# Side-chain replacements in a minibinder against a BrnT family toxin

The binding site on this BrnT family toxin from Burkholderiales poses a problem of mixed chemistry. Aromatic and aliphatic side chains lie alongside charged groups and accessible backbone, on a surface built from strands, helices and loops. A binder must cover the nonpolar parts while compensating the polar groups for the water they lose.

Target sequence: MPIWDEPKRRENIRKHGYDFPGCERIFDGPVWVYEDKRVAYGELRLCAVGWFQGQVMHMTYTEREDDFQVISLREAEKYEVSKFFQEVPY

Starting design, a minibinder of 90 residues: EKFYSPEEVAKKLEEKLEEIKAQIEASGEGGFTERQKANIALFEKMSQGYINILVAKAKREGSMSEKELEKALKRMQDQAEGFIESLKKQ

The binder meets the target through its second and third helices. Each trial modifies the working design, meaning the best so far, and is compared with it. All structures, and all gains, losses and neutral effects, are computed rather than measured.

## 1. Y50->D and Q79->N

The variant carrying Y50->D and Q79->N shows a predicted loss in affinity. Beforehand, binder Y50 on helix 2 rests against target G54 and Q55, while binder Q79 on helix 3 contacts target V56 and hydrogen-bonds to its backbone. The variant cannot be placed reliably, so its contacts are unknown, and neither replacement can be blamed alone. Both are discarded.

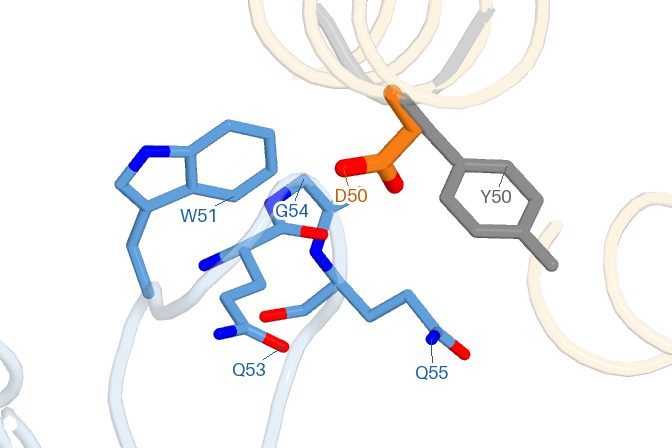
Y50->D overlaid on the earlier design's pose, with the old side chain gray, the new one orange, and target W51, Q53, G54 and Q55 blue. Only one of the repeated predictions is pictured each time, with dashes for its possible hydrogen bonds; the text counts only contacts that most of the models share.

## 2. R75->H

The modelled interaction between the target and the R75->H variant benefits. On helix 3, arginine forms a salt bridge with target E75 and a hydrogen bond to target Y18. Histidine instead touches and hydrogen-bonds to target Q55 and E75. A more compact polar group may suit this spot better than a long cation. H75 enters the working design.

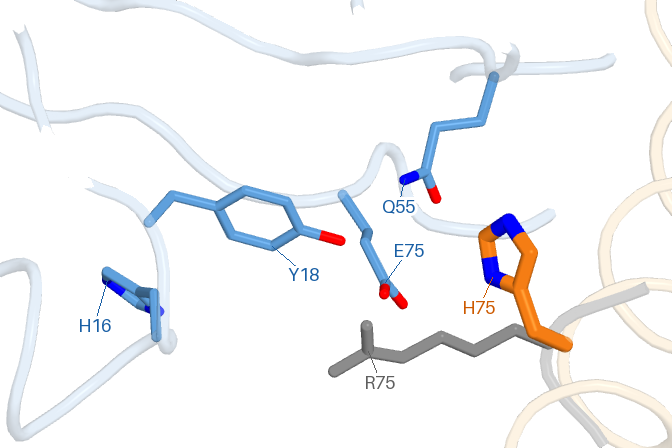
R75->H with target H16, Y18, Q55 and E75.

## 3. M46->Q

The prediction for M46->Q is affinity-enhancing. In the working design, this helix 2 methionine lies against target W51 and F84. Glutamine keeps the tryptophan contact and reaches target G54. Binder L42 leaves target F85 and, with binder F43, settles against target W51, while binder Q79 gains packing against target V56. The benefit may come from this wider repacking. Q46 is retained.

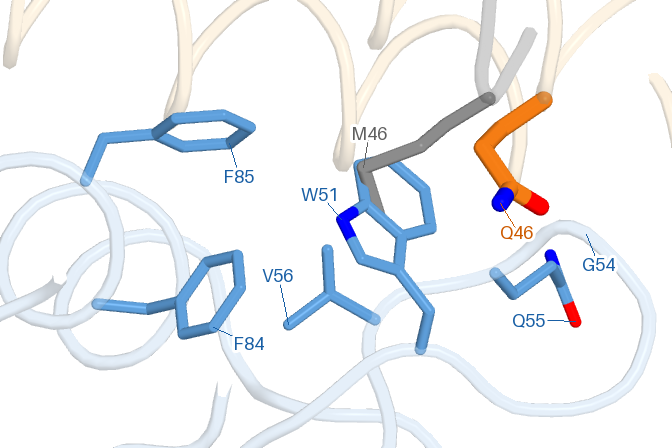
M46->Q with target W51, G54, Q55, V56, F84 and F85.

## 4. S86->A

Variant S86->A, modelled against the target, loses affinity. The helix 3 serine touches target S82 and shares a backbone-mediated hydrogen bond with it. Alanine touches target S82 and F85 but lacks that bond. Helix 2 also loses contacts, from binder R35, N39 and L42 to target V88, F85 and W51 respectively, suggesting that serine helps seat the whole binder. S86 stays.

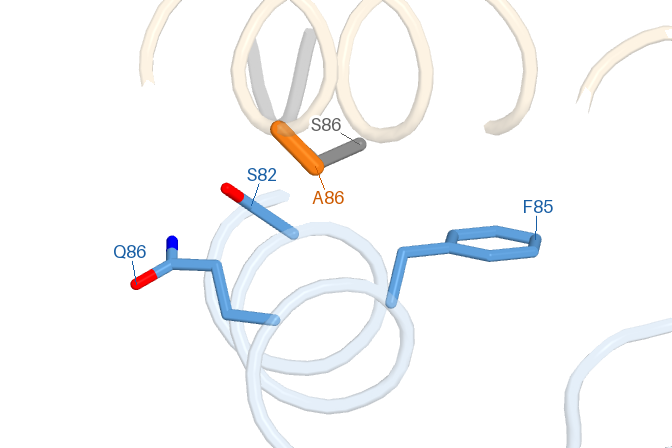
S86->A with target S82, F85 and Q86.

## 5. Y50->N

The interaction with the target is predicted to benefit from Y50->N. Asparagine preserves the tyrosine's contacts with target G54 and Q55 and adds a hydrogen bond to the backbone of target Q53. A short amide appears to match this loop's peptide groups better than a bulky ring. N50 is carried forward, although binder K89 loses its packing against target Q86.

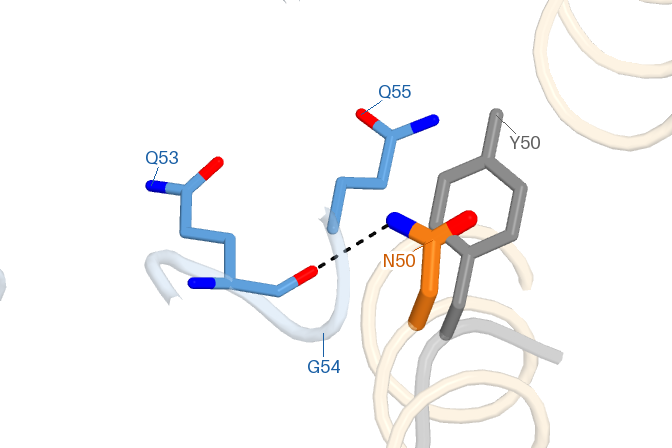
Y50->N with target Q53, G54 and Q55.

## 6. H75->L

The computed effect of H75->L is strongly affinity-reducing. Histidine in the working design hydrogen-bonds to target E75, whereas leucine touches target Q55 and E75 without offering a polar partner. Placing hydrocarbon against a carboxylate plausibly carries a desolvation cost. New contacts from binder K89 to target Q86 and from binder Q90 to the target F85 backbone do not compensate, and leucine is rejected.

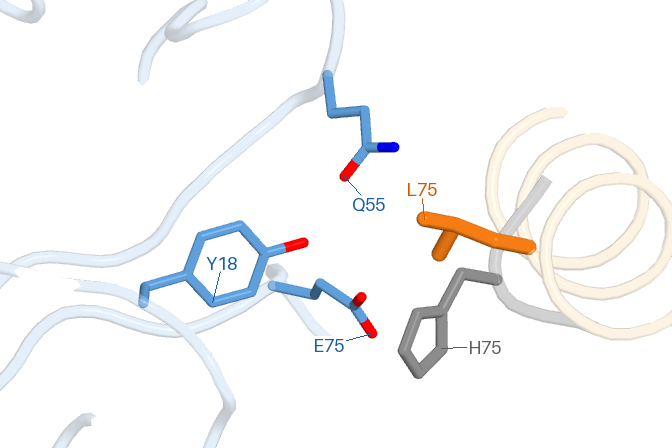
H75->L with target Y18, Q55 and E75.

## 7. R35->F

Variant R35->F shows a large loss in predicted affinity. From helix 2, arginine hydrogen-bonds to the backbone of target F85 and V88 and leans on target Y90. Phenylalanine keeps only the tyrosine contact. This end of the target appears to need hydrogen-bond donors, which a phenyl ring cannot supply. The working design keeps R35.

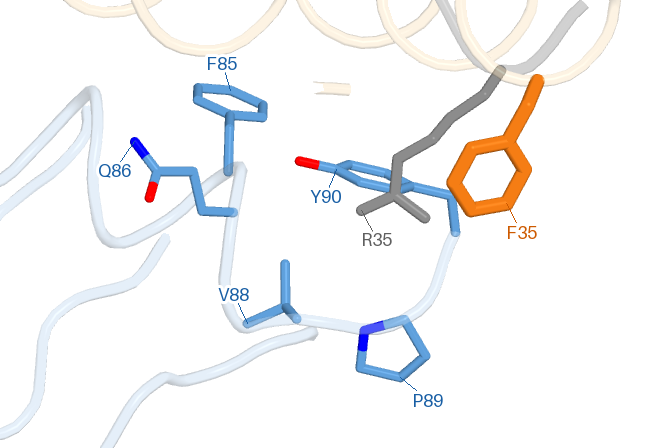
R35->F with target F85, Q86, V88, P89 and Y90.

## 8. F83->N

The modelled interaction suffers greatly with F83->N. Both side chains reach target F85 from helix 3, so the contact partners alone do not explain the result. A small polar amide probably buries the target's ring less effectively than phenylalanine and is more costly to remove from water. Binder F83 remains.

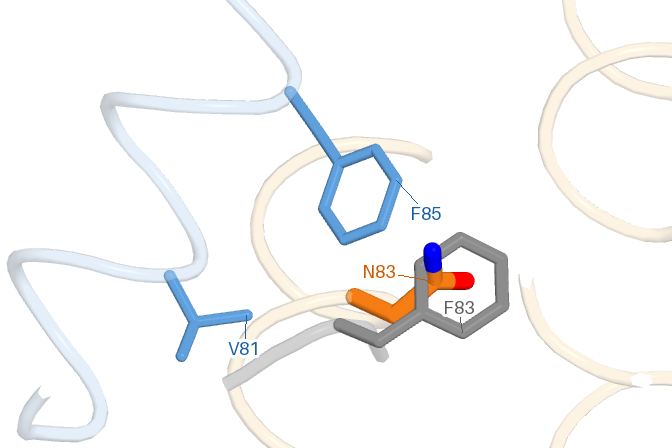
F83->N with target V81 and F85.

## 9. E85->N

E85->N is predicted to be strongly affinity-reducing. Glutamate on helix 3 rests against target S82, which asparagine only grazes. The binder also shifts on the target, and its R35 loses contact with target Y90. Either shorter reach or loss of charge could be responsible, since this replacement changes both. It is not adopted.

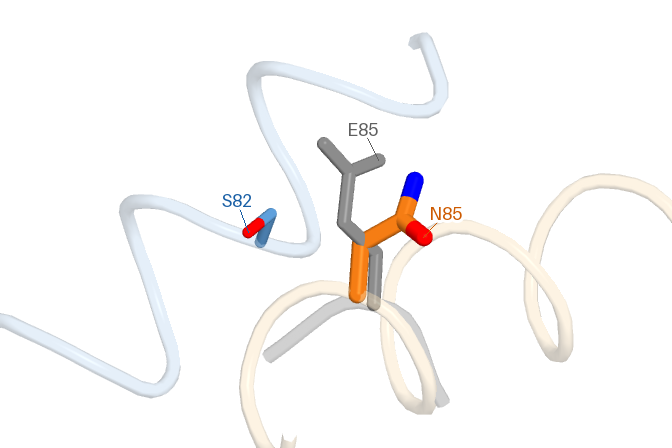
E85->N with target S82.

## 10. Q79->R

Variant Q79->R, modelled against the target, shows a large loss in affinity. Glutamine fits against target Q55 and V56 and hydrogen-bonds to the backbone of target V56 and A76. No dependable binding geometry emerges for the variant, so it is only an inference that arginine is too long or too charged for this position. Binder Q79 stays.

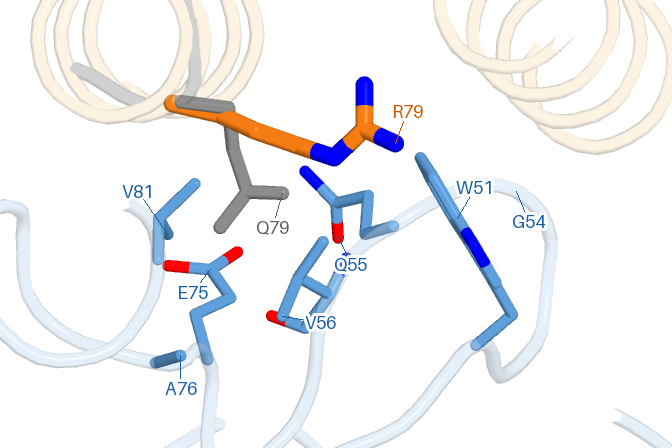
Q79->R overlaid on the earlier design's pose, with target W51, G54, Q55, V56, E75, A76 and V81.

## 11. K89->Y

The predicted interaction benefits from K89->Y. Near the end of helix 3, lysine makes only marginal contact with target Q86, whereas tyrosine lies against it. A rigid ring may offer the glutamine a broader surface than a flexible chain does. Y89 joins the working design.

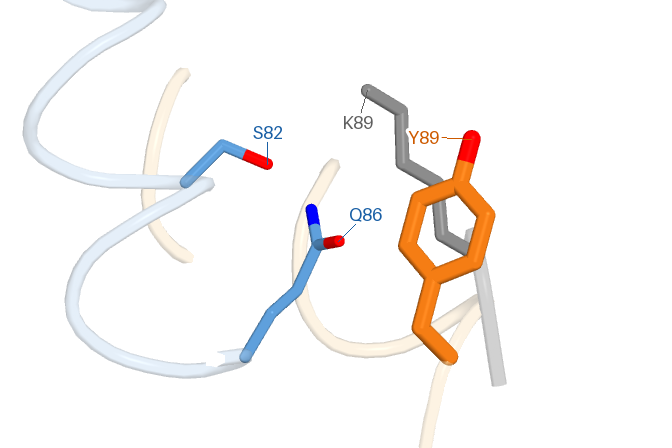
K89->Y with target S82 and Q86.

## 12. N39->Y and Q46->M

Together, N39->Y and Q46->M are computed to be strongly affinity-reducing. On helix 2, binder N39 touches target F85, and tyrosine adds contact with target Y90 and a hydrogen bond to the target V88 backbone. Methionine at binder position 46 keeps target W51 but trades target G54 for F85.

Binder L42 moves from target W51 to Y90, and binder Q90 gains a bond to the target F85 backbone, while binder R35 loses its hold on that backbone and on target Y90. Tyrosine may displace the arginine, but the pair also reverses an earlier gain, and the effects cannot be separated. Neither replacement is kept.

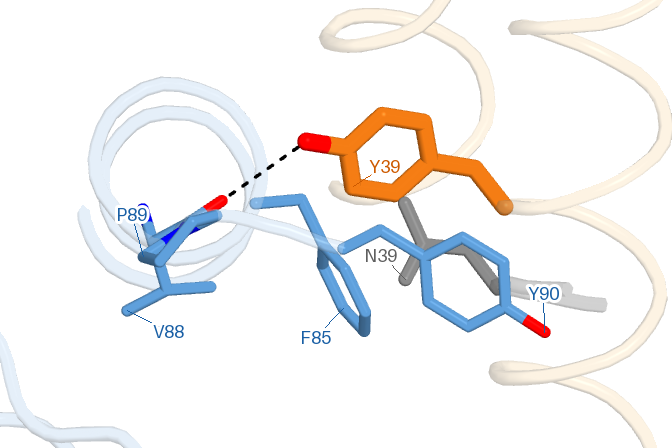
N39->Y with target F85, V88, P89 and Y90.

## 13. Q79->Y

Variant Q79->Y gives a large computed loss in affinity. Glutamine contacts target Q55 and V56 and bonds to the latter's backbone, but the variant's placement is too uncertain to assign contacts. Like arginine, tyrosine may be unable to reproduce the amide's fit against this strand. The working design is unchanged.

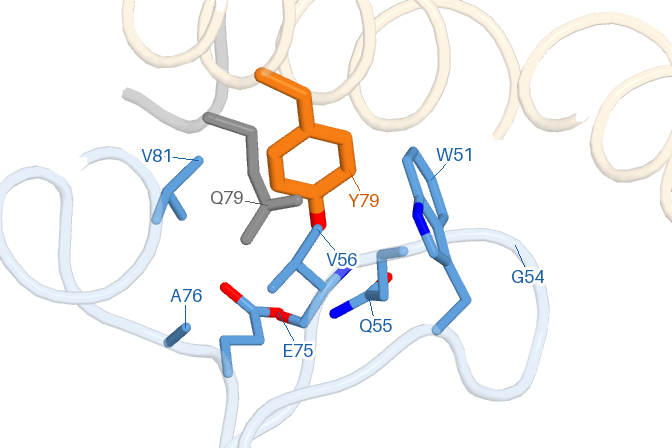
Q79->Y with target W51, G54, Q55, V56, E75, A76 and V81.

## 14. F3->Y and H75->N

The interaction is predicted to benefit when F3->Y and H75->N are combined. Binder position 3 lies in a loop and makes no persistent target contact with either ring. At binder position 75, asparagine touches and hydrogen-bonds to target E75, just as histidine does. These contacts neither explain the gain nor assign it to one replacement. Both are carried forward.

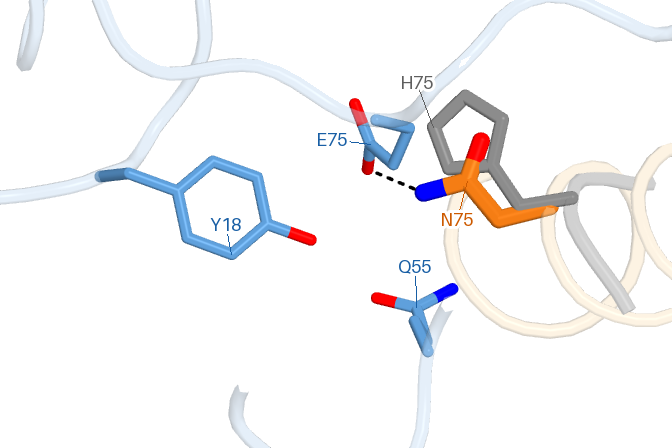
H75->N with target Y18, Q55 and E75.

## 15. E81->R

The prediction for E81->R is strongly affinity-reducing. The helix 3 glutamate forms a salt bridge with target K78. Arginine still touches that lysine but brings a positive charge beside it, probably turning attraction into repulsion. Elsewhere, binder N39 moves from target F85 to Y90, binder F43 meets target F85, and binder R35 loses its bond to the target F85 backbone. Binder E81 is retained.

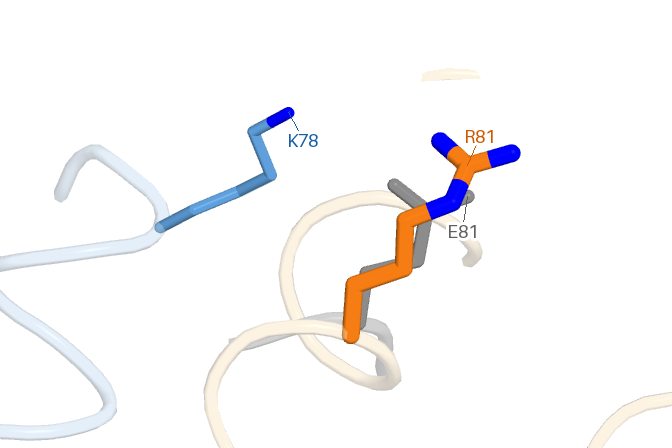
E81->R with target K78.

## 16. E85->D

Variant E85->D shows essentially no change in predicted affinity. Aspartate maintains contact with target S82 and adds a hydrogen bond to it. Because the similarly sized asparagine fares much worse in trial 9, negative charge appears to matter more than length, although no salt bridge is seen here. The working design keeps E85.

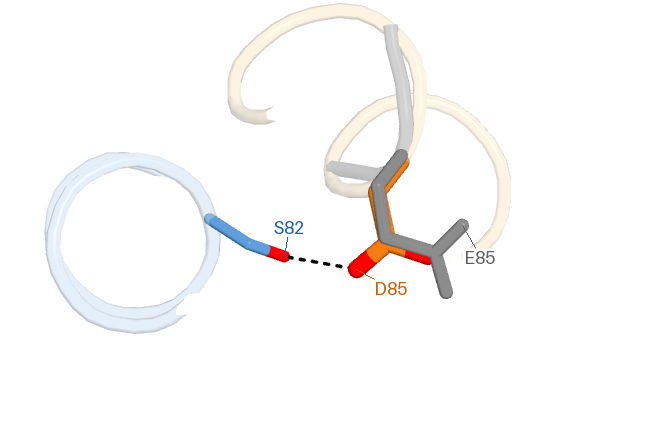
E85->D with target S82.

## 17. A38->M

The modelled interaction suffers with A38->M. Alanine on helix 2 sits against target Y90, whereas methionine finds no lasting contact. Binder N39 now touches that tyrosine, and binder R35 loses its bond to the target F85 backbone. A small side chain may be what lets the end of the target chain approach closely. Binder A38 stays.

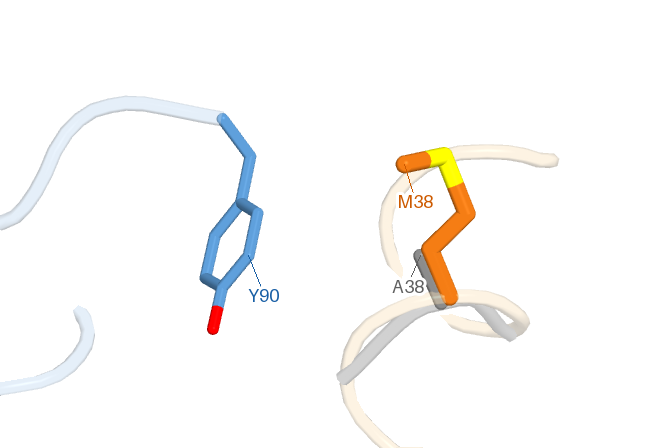
A38->M with target Y90.

## 18. N75->T

N75->T is computed to be roughly affinity-neutral. Threonine touches target E75 but lacks asparagine's hydrogen bond to it. Meanwhile, binder K71 gains a salt bridge with target E75, and binder Q79 bonds to the target A76 backbone, which may offset the loss. A direct hydrogen bond from this position therefore seems dispensable. The working design keeps N75.

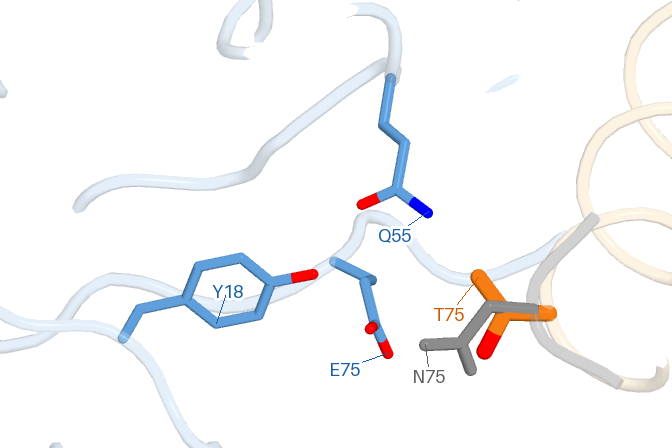
N75->T with target Y18, Q55 and E75.

## The final design and the target's preferences

The best design is the one from trial 14. It differs from the start by F3->Y, M46->Q, Y50->N, R75->N and K89->Y. It is predicted to bind far better, and its interface is modelled with confidence.

Final sequence: EKYYSPEEVAKKLEEKLEEIKAQIEASGEGGFTERQKANIALFEKQSQGNINILVAKAKREGSMSEKELEKALKNMQDQAEGFIESLKYQ

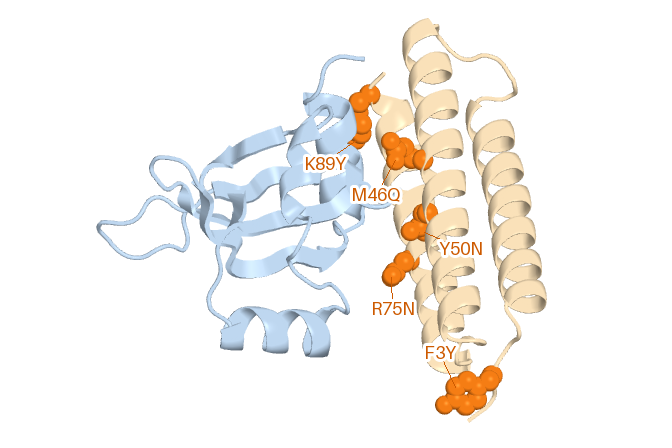
The final complex, with the target pale blue, the binder pale orange, and side chains that differ from the start as orange spheres.

Around target F85 and Y90, the predictions favor a donor for backbone hydrogen bonds at binder position 35 (arginine), a small residue at 38 (alanine) and a hydrophobic ring at 83 (phenylalanine). Along target W51 to V56, they favor amides: binder Q46 for packing, and binder N50 and Q79 for backbone hydrogen bonds. Opposite target E75, binder position 75 does best with a compact polar side chain such as asparagine or threonine.

Along the target helix, the models pair binder D78 and E81 with target K78, though only E81 is tested. They favor an acid at binder position 85 and serine at 86 beside target S82, and tyrosine at binder position 89 against target Q86.

On the binder, the predictions argue against added bulk at 38 or 79, nonpolar replacements at 35, 75 or 86, a small amide at 83 or 85, and positive charge at 81. They also suggest that a new local contact is a poor trade when it comes with the loss of binder R35's hydrogen bonding to the target backbone.